# A nanobody against a bacterial Imm33-like domain

The nanobody covered a patch of β-strand and neighbouring loops on a bacterial Imm33-like domain-containing protein. This surface mixed aromatic and aliphatic side chains with charged ones.

Target sequence: MQDQQRAVCLQVGAPNVGCNLHQKVGISRNVKEGLRPLNGLRIQPEGDTTGWYIWAGEVFFEASDFFVPLHVVHLADWAPLVIPYLGLPPGWRFLLTEHYEDVWEDRELLKQVEKDLFRSVR

Starting nanobody: QVQLVESGGGLVQAGGSLRLSCAASGITFRDSAMAWYRQDPGKQRALVARIYIHGRTNYDDSVKGRFTISRDNAKNTVHLQMNSLKPEDTAVYYCNAMDIYTGVDYWGQGTQVTVSS

Here is the predicted structure of the unmutated complex.
Amino acid sequence: MQDQQRAVCLQVGAPNVGCNLHQKVGISRNVKEGLRPLNGLRIQPEGDTTGWYIWAGEVFFEASDFFVPLHVVHLADWAPLVIPYLGLPPGWRFLLTEHYEDVWEDRELLKQVEKDLFRSVR
Amino acid sequence: QVQLVESGGGLVQAGGSLRLSCAASGITFRDSAMAWYRQDPGKQRALVARIYIHGRTNYDDSVKGRFTISRDNAKNTVHLQMNSLKPEDTAVYYCNAMDIYTGVDYWGQGTQVTVSS
């Protein structure tokens, strides 16, 4: 819900830059399996992406198939917990469970390109 | 058995400093968000400072710049360095631990901080 996205951005002092329902996130398959915690990070968007990369667990792997594309409109089927945070701008991260919320800025993300994230070590 | 044991409270003059410590046992400390709360007489407990599992911190506006929360995962301790103390900082201070996966909260017994003018 866009009101929840505005509220999160206001709470952390970040501008709400939105998240287009017809663009894609990178998301790991283990998110749908119900694994926790849910991690997200946002880099500068490239092409048809929102810049969001979402996974379950503490680290992600550099395998080329670890992240799969998913249109934002379908994200509620995979990870409804992340929806309120999608308005956060590039350079922001979250870590969530049903009982825990951490949202922070990581300016090092602003120096990354999308393919570097797919090739990053853990 | 979970235990959170606070120490370091006491009587101090305005402008002085105290360092509160909380030793935790019986929990998975690295999976716990840690916090300090305060309780004024006749009031509900209020958040003073929180430290997240990977070290990010959050403070009540009234203590920003004066108090610093820190954690040591190797020693299972959390600390509150309280500088430039004011009489309005007088309260009982409680250590809190919350397991991020279960949401279960644990509380210490509290330590009194009294700041005299």
């Amino acid at each position: 819900m866009q009101d929840q996205q505005r509220a999160v951005c206001l709470q952390v002092g970040a501008p709400n830059v939105g998240c287009n329902l017809h663009q894609k996130v990178g998301i790991s398959r283990n998110v749908k399996e119900g694994l926790r915690p849910l991690n997200g990070l946002r880099i500068q968007p490239e092409g048809d992406t929102t810049g969001w990369y979402i996974w379950a667990g503490e680290v992600f792997f550099e395998a080329s198939d670890f992240f799969v594309p998913l249109h934002v409109v379908h994200l509620a089927d995979w990870a409804p917990l992340v929806i309120p945070y999608l308005g956060l701008p590039p350079g922001w991260r979250f870590l969530l469970t049903e009982h825990y919320e951490d949202v922070w800025e990581d300016r090092e993300l602003l120096k990354q390109v999308e393919k570097d994230l797919f090739r990053s070590v853990r | 058995q979970v235990q959170l044991v606070e120490s370091g409270g006491g009587l101090v003059q305005a402008g002085g400093s105290l360092r509160l410590s909380c030793a935790a046992s019986g929990i998975t400390f690295r999976d716990s968000a840690m916090a300090w709360y305060r309780q004024d007489p006749g009031k509900q407990r209020a958040l003073v400072a929180r430290i997240y599992i990977h070290g990010r911190t959050n403070y009540d506006d009234s203590v920003k710049g004066r108090f610093t929360i820190s954690r040591d995962n190797a020693k299972n301790t959390v600390h509150l360095q309280m500088n430039s103390l004011k009489p309005e900082d007088t309260a009982v201070y409680y250590c809190n631990a919350m397991d991020i996966y279960t949401g279960v909260d644990y509380w210490g017994q509290g330590t009194q901080v009294t700041v005299s003018s």

All structures and binding effects described here were computed, and none was measured. Numbering runs sequentially along each chain, without an antibody numbering scheme.

The target's strands presented Leu95, Thr97, Tyr100, Asp102 and Trp104, and its loops presented Arg36, Pro37, Glu58 and His99. At the start, binder Ala33, Tyr52, Ile53, Met98 and Ile100 gathered around target Tyr100. The binder's CDR2 loop also reached Asp102 and Trp104, while CDR3 reached Arg36, Pro37 and Thr97.

Every substitution was made in the binder. Each design was compared with the parent sequence, meaning the best one so far, and replaced it only if predicted to be better.

## Design 1

With p.Tyr52Ile/p.Arg56Ala/p.Tyr101Met, predicted binding deteriorated relative to the parent sequence. In CDR2, Ile52 still touched target Tyr100 and Asp102, but Ala56 gave up the arginine's salt bridge to Asp102 and its packing on Trp104. In CDR3, Met101 kept target Arg36 but lost Pro37 and Thr97. Binder Ile53 gained contact with target Leu95 and lost its backbone hydrogen bond to Tyr100. The blame could not be assigned to any one substitution.

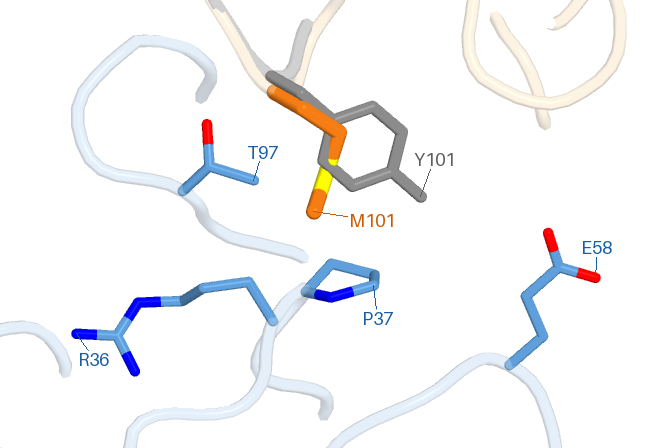
The p.Tyr101Met site near target Arg36, Pro37 and Thr97, with the old side chain gray, the new one orange and target residues blue. Here and below, any dashes link polar atoms that lie close in one sampled model; the text goes by what most predictions agree on, which may be fewer bonds.

## Design 2

Once p.Tyr52Ile was made alone, the binder was predicted to grip more loosely. Isoleucine packed against target Tyr100 and Asp102 as tyrosine had, but neighbouring Ile53 again lost its backbone hydrogen bond. A β-branched side chain may have disturbed the local shape of CDR2.

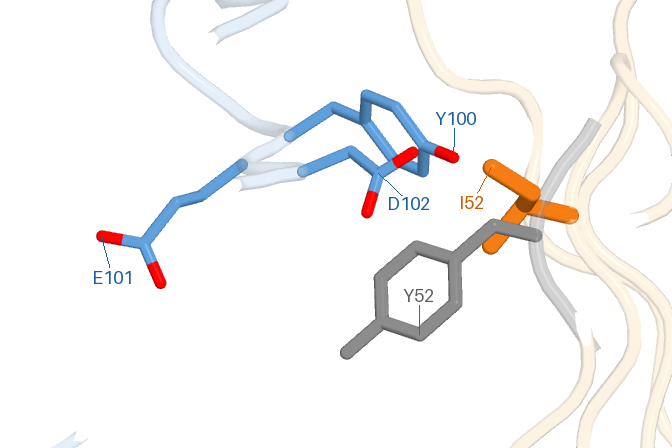
p.Tyr52Ile beside target Tyr100, Glu101 and Asp102.

## Design 3

For p.Gly103His, computed binding was sharply down. This CDR3 glycine had only grazed target His99, and the variant could not be placed on the target with confidence. Glycine may have supplied room or a backbone conformation that histidine could not, although the contacts did not settle this.

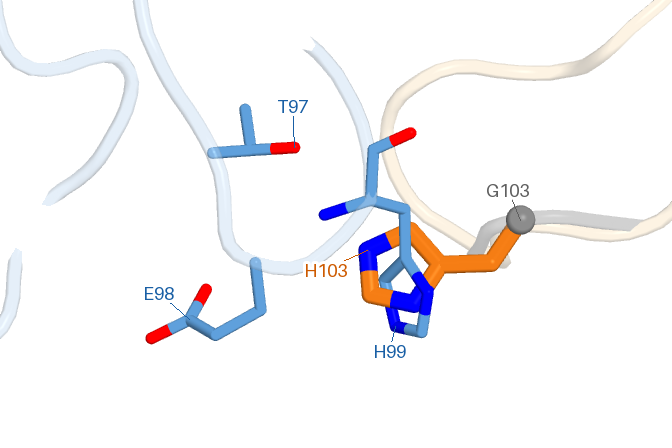
p.Gly103His laid onto the earlier design's pose, near target Thr97, Glu98 and His99.

## Design 4

The predicted consequence of p.Arg56Ile for complex formation was a large loss. No reliable pose emerged. Arginine had paired its charge with target Asp102 while lying against Trp104, and the shorter, uncharged isoleucine could not have made that salt bridge.

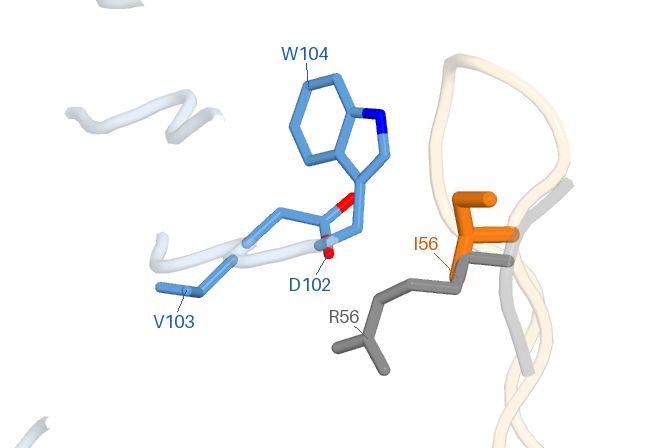
p.Arg56Ile with target Asp102, Val103 and Trp104.

## Design 5

The p.Tyr101Trp variant was expected to bind far more weakly than the parent sequence. The tyrosine had rested against target Arg36, Pro37 and Thr97. Tryptophan's larger ring system perhaps did not fit there, but the modelled complex was too uncertain to show this.

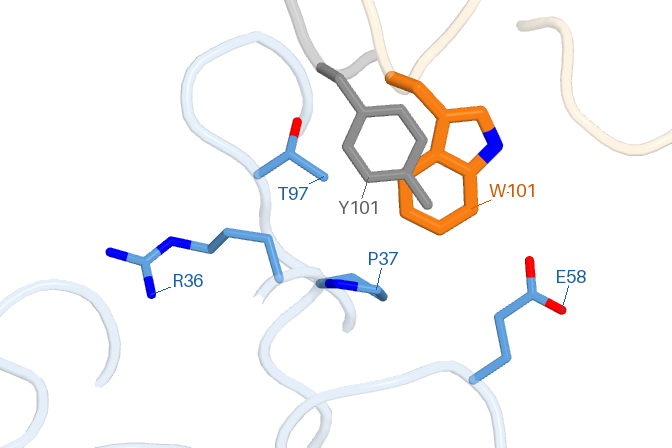
p.Tyr101Trp among target Arg36, Pro37, Glu58 and Thr97.

## Design 6

Under p.Tyr52Trp, the modelled interaction was disfavoured. Tryptophan kept the packing on target Tyr100 and Asp102 and added hydrogen bonds to Tyr100 and the backbone of Glu101. Binder Ile53 also reached target Leu95. These gains did not explain the outcome, a reminder that extra contacts need not make a better design.

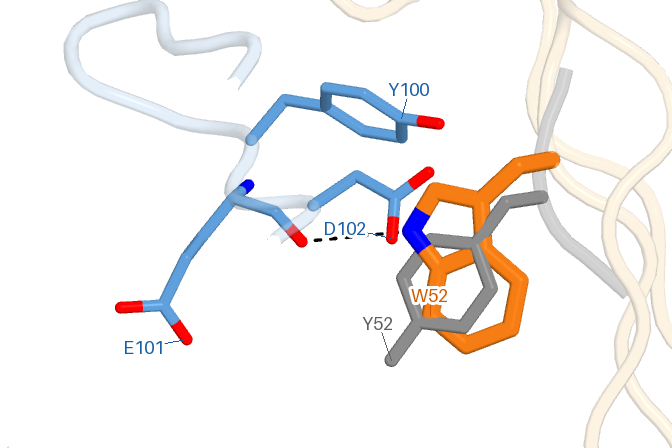
p.Tyr52Trp next to target Tyr100, Glu101 and Asp102.

## Design 7

With p.Ile53Arg/p.Arg56Lys/p.Thr102Lys, predicted binding deteriorated greatly, and the binder's placement became uncertain. The changes put a charge where Ile53 had packed on target Tyr100, shortened the partner of target Asp102, and added a charge where Thr102 had brushed target His99. Their effects could not be separated.

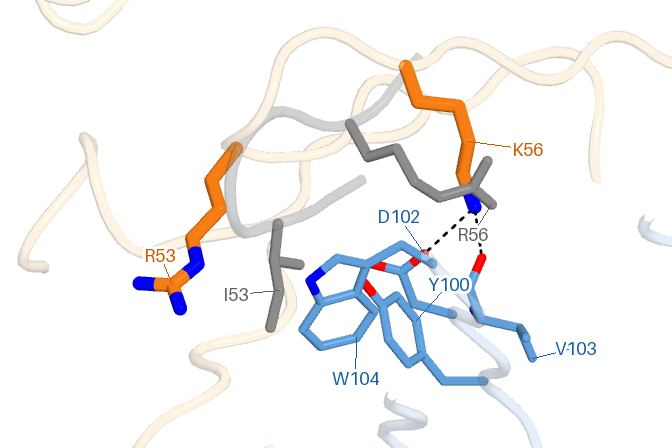
p.Arg56Lys and p.Ile53Arg with target Tyr100, Asp102 and Trp104.

## Design 8

After p.Ile100Thr, the binder was predicted to hold the target far more loosely, with no dependable pose. This CDR3 isoleucine had packed on target Tyr100 and formed a backbone hydrogen bond to Thr97. Threonine is also β-branched but smaller and polar, which suggested that hydrophobic bulk mattered here.

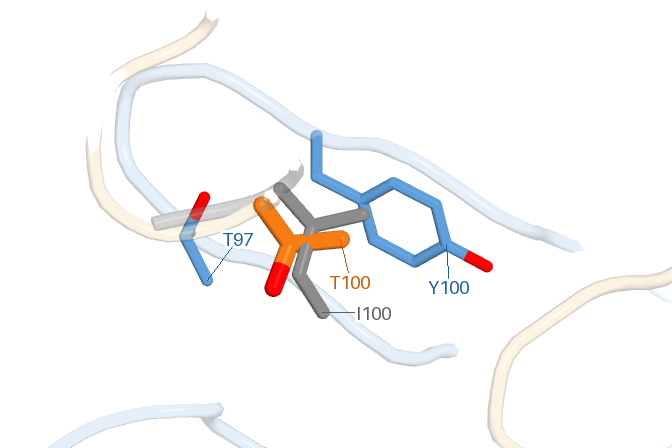
p.Ile100Thr beside target Thr97 and Tyr100.

## Design 9

For p.Tyr52His/p.His54Gly/p.Thr102Asp, computed binding was essentially flat, so the parent sequence stayed. His52 hydrogen-bonded to target Tyr100 and packed on Asp102. Gly54 lost the histidine's hydrogen bond to target Asp102 and its packing there and on Trp104, while the binder's new Asp102 scarcely met target His99. Binder Ala33 lost contact with target Tyr100, and Ile53 exchanged its backbone hydrogen bond for packing on Leu95. Gains and losses may have cancelled, but His54 appeared replaceable in this setting.

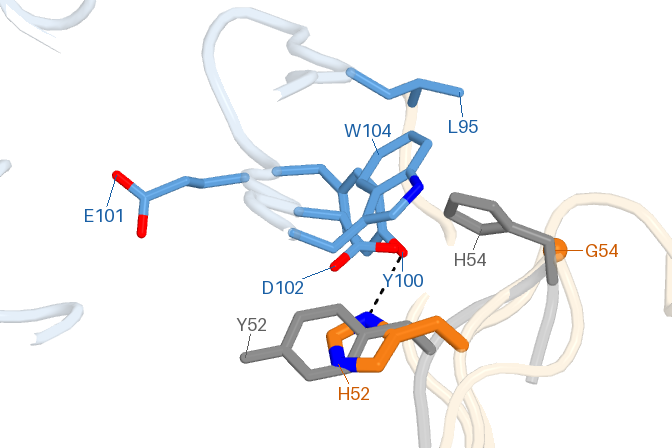
p.Tyr52His and p.His54Gly with target Leu95, Tyr100, Asp102 and Trp104.

## Design 10

Combining p.Tyr52Gly/p.His54Arg/p.Arg56Tyr brought a large predicted loss in complex formation and no trustworthy pose. All the CDR2 side chains that had touched target Asp102 changed together. Losing the Arg56 salt bridge was a plausible cause, given design 4, so the result said little about the other substitutions.

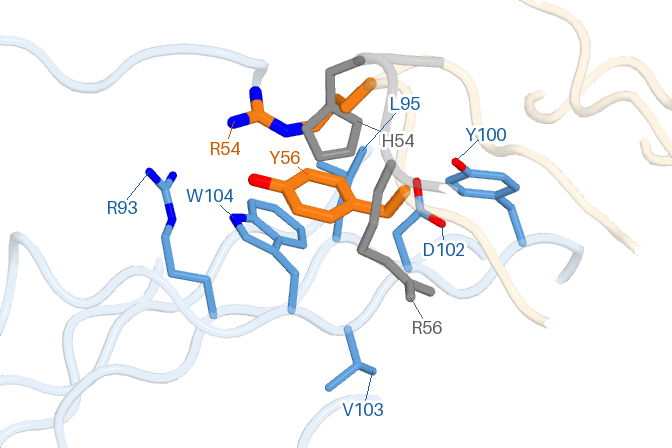
p.His54Arg and p.Arg56Tyr near target Leu95, Asp102 and Trp104.

## Design 11

One would have expected p.Tyr52Ile/p.His54Tyr/p.Tyr101Glu to bind much more weakly, and its pose was unresolved. Ile52 had already been unfavourable alone. Here it came with a larger ring at the position facing target Asp102 and Trp104, and with an acid replacing the ring against target Arg36 and Pro37. Any attraction to Arg36 apparently failed to compensate.

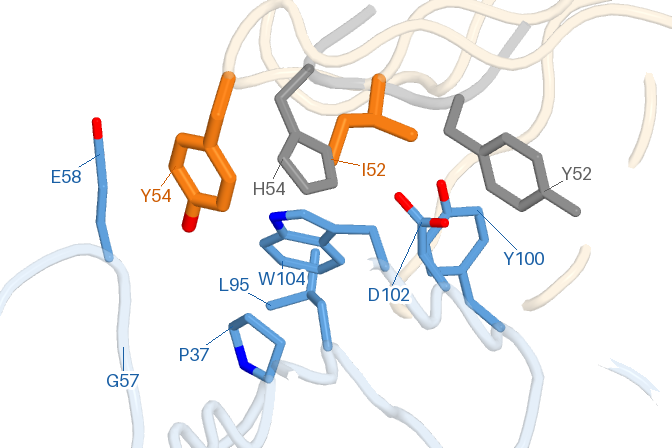
p.His54Tyr and p.Tyr52Ile with target Leu95, Tyr100, Asp102 and Trp104.

## Design 12

Under p.Tyr52Glu/p.Arg56Lys/p.Tyr101Asp, the modelled interaction was strongly disfavoured, and no convincing complex formed. Glu52 could have repelled target Asp102, Lys56 lacked arginine's flat guanidinium group, and Asp101 removed the ring lying on target Pro37. Any of these might have contributed.

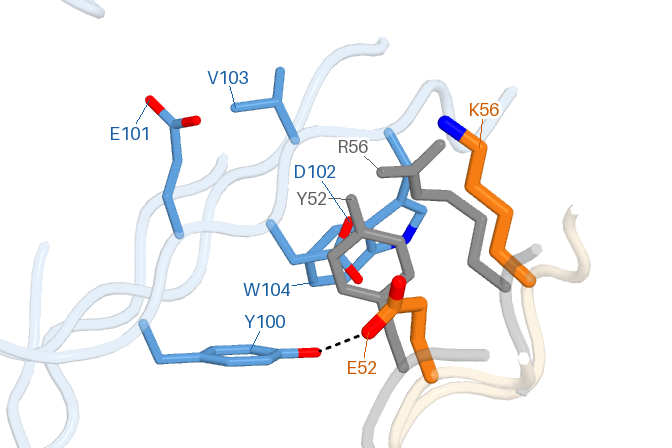
p.Tyr52Glu and p.Arg56Lys near target Tyr100, Glu101, Asp102 and Trp104.

## Design 13

With p.Arg56Val, predicted binding fell steeply, again without a reliable pose. Like isoleucine, valine could not pair with target Asp102 and had less reach toward Trp104. The milder decline in design 1, which carried Ala56, hinted that β-branching imposed a further cost.

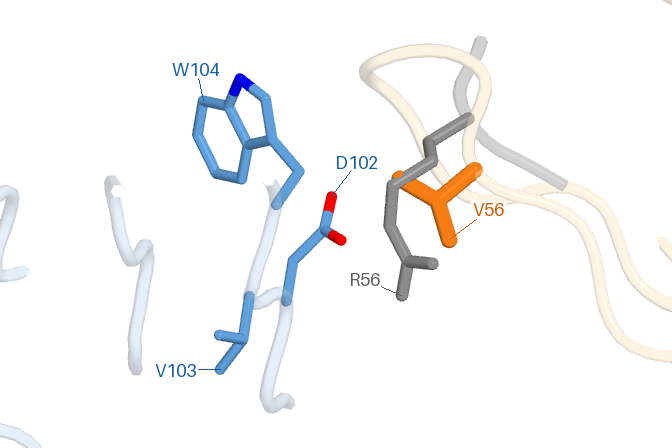
p.Arg56Val facing target Asp102, Val103 and Trp104.

## Design 14

Once p.Ile53Val was made, the predicted grip was about as tight as before, and the substitution was not kept. Valine preserved both the packing on target Tyr100 and the backbone hydrogen bond to it. A slightly smaller hydrophobic side chain seemed sufficient.

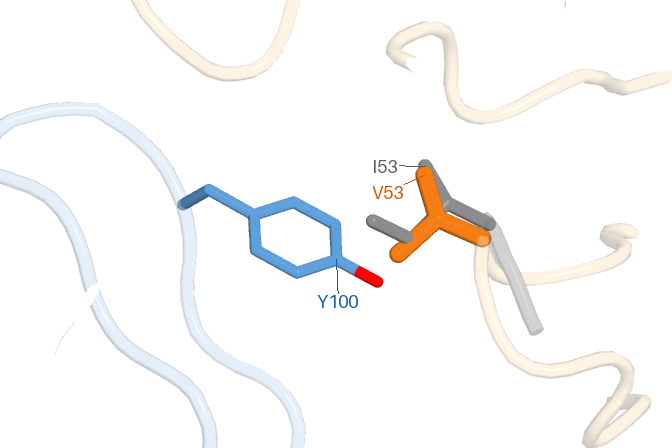
p.Ile53Val against target Tyr100.

## Design 15

For p.His54Arg/p.Tyr101Phe/p.Thr102Ser, computed binding was up, and this became the parent sequence. Arg54 touched target Trp104 but lost the histidine's contacts with Asp102, while binder Arg56 stopped packing on Trp104. Phe101 retained target Arg36, Pro37 and Thr97, so those contacts did not need the hydroxyl. Ser102, like threonine, only skimmed target His99. The contacts did not explain the gain, and no single substitution could be credited.

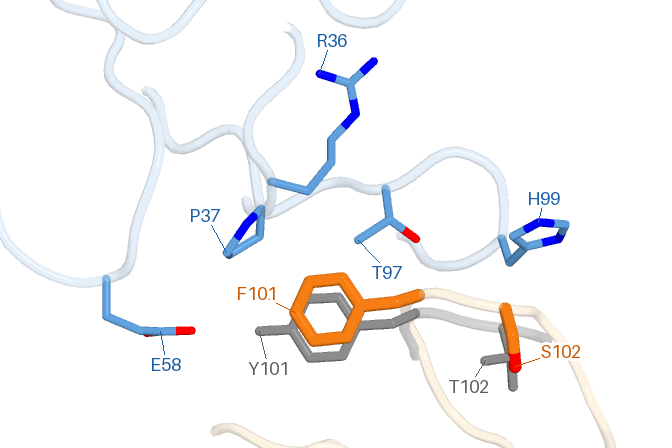
p.Tyr101Phe and p.Thr102Ser with target Arg36, Pro37, Thr97 and His99.

## Design 16

The predicted consequence of p.Arg54Leu was a gain in complex formation, and it was carried forward. Leucine packed on target Leu95 as well as Trp104, and binder Arg56 recovered its own contact with Trp104. A compact nonpolar side chain probably suited this hydrophobic patch better than a long, charged one.

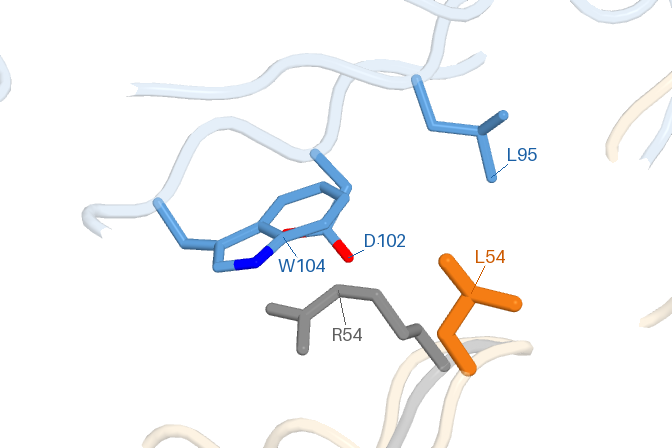
p.Arg54Leu with target Leu95, Asp102 and Trp104.

## Design 17

The p.Tyr52Gly variant was expected to bind more tightly, and it became the parent sequence. Tyrosine had packed on target Tyr100 and Asp102, whereas glycine hardly reached Tyr100, so the contacts offered no explanation. Removing the side chain may have let CDR2 settle more comfortably, consistent with the poorer predictions for isoleucine and tryptophan. The same substitution had appeared in design 10, but with different neighbours and without Arg56.

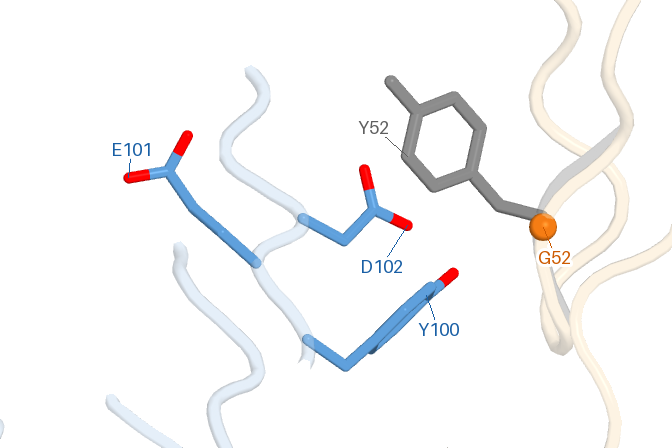
p.Tyr52Gly near target Tyr100, Glu101 and Asp102.

## Design 18

Under p.Ile53Thr, the modelled interaction was disfavoured, and the parent sequence was retained. Threonine kept the backbone hydrogen bond to target Tyr100 but lost the packing that isoleucine now made on Leu95 and Tyr100. A new salt bridge between binder Arg30 and target Glu58 did not make up the difference. Since similarly sized valine had been tolerated earlier, polarity was the likely problem.

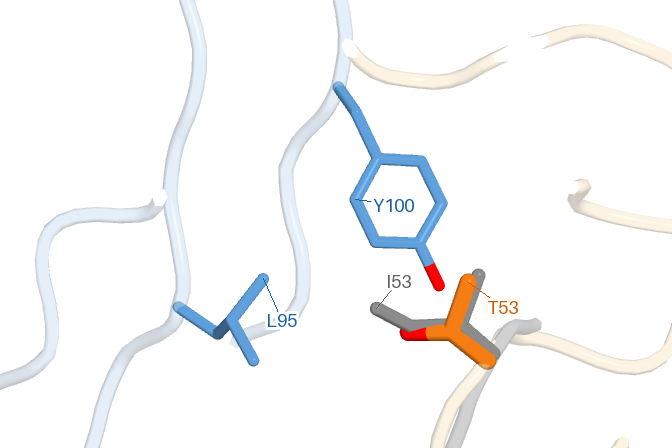
p.Ile53Thr beside target Leu95 and Tyr100.

## What this target wants from a binder

The best design was design 17, carrying p.Tyr52Gly/p.His54Leu/p.Tyr101Phe/p.Thr102Ser relative to the start. It was predicted to bind far better than the starting nanobody, and its interface was modelled with confidence.

Final nanobody: QVQLVESGGGLVQAGGSLRLSCAASGITFRDSAMAWYRQDPGKQRALVARIGILGRTNYDDSVKGRFTISRDNAKNTVHLQMNSLKPEDTAVYYCNAMDIFSGVDYWGQGTQVTVSS

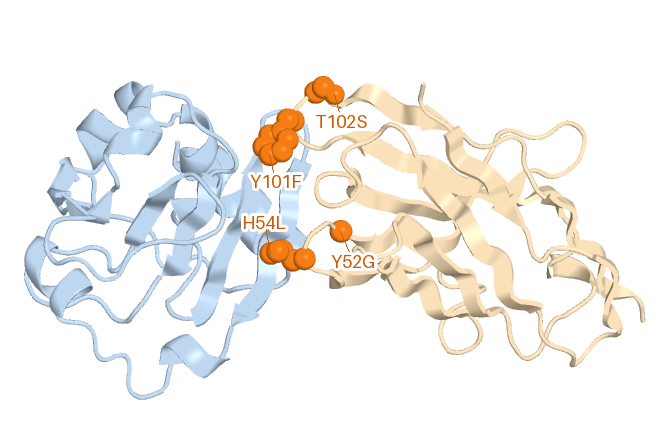
The final complex, with the target pale blue, the binder pale orange and the side chains that differ from the start as orange spheres.

The predictions favoured a hydrophobic surround for target Tyr100, supplied by binder Ala33, Ile53, Met98 and Ile100. Backbone hydrogen bonds accompanied this packing, from binder Ile53 to target Tyr100, Ile100 to Thr97, and Ser102 to His99. Binder Asp31 remained near the like-charged target Glu58, an untested feature.

In CDR2, the predictions favoured glycine at 52 in the final background, a branched hydrophobic residue at 53, and leucine at 54 against target Leu95 and Trp104. Position 56 did best with arginine, which paired with target Asp102 and lay on Trp104. In CDR3, they favoured isoleucine at 100, a phenylalanine or tyrosine ring at 101 against target Arg36, Pro37 and Thr97, and glycine at 103.

They argued against replacing binder Arg56, and against isoleucine or tryptophan at 52, polar threonine at 53 or 100, tryptophan at 101 and histidine at 103.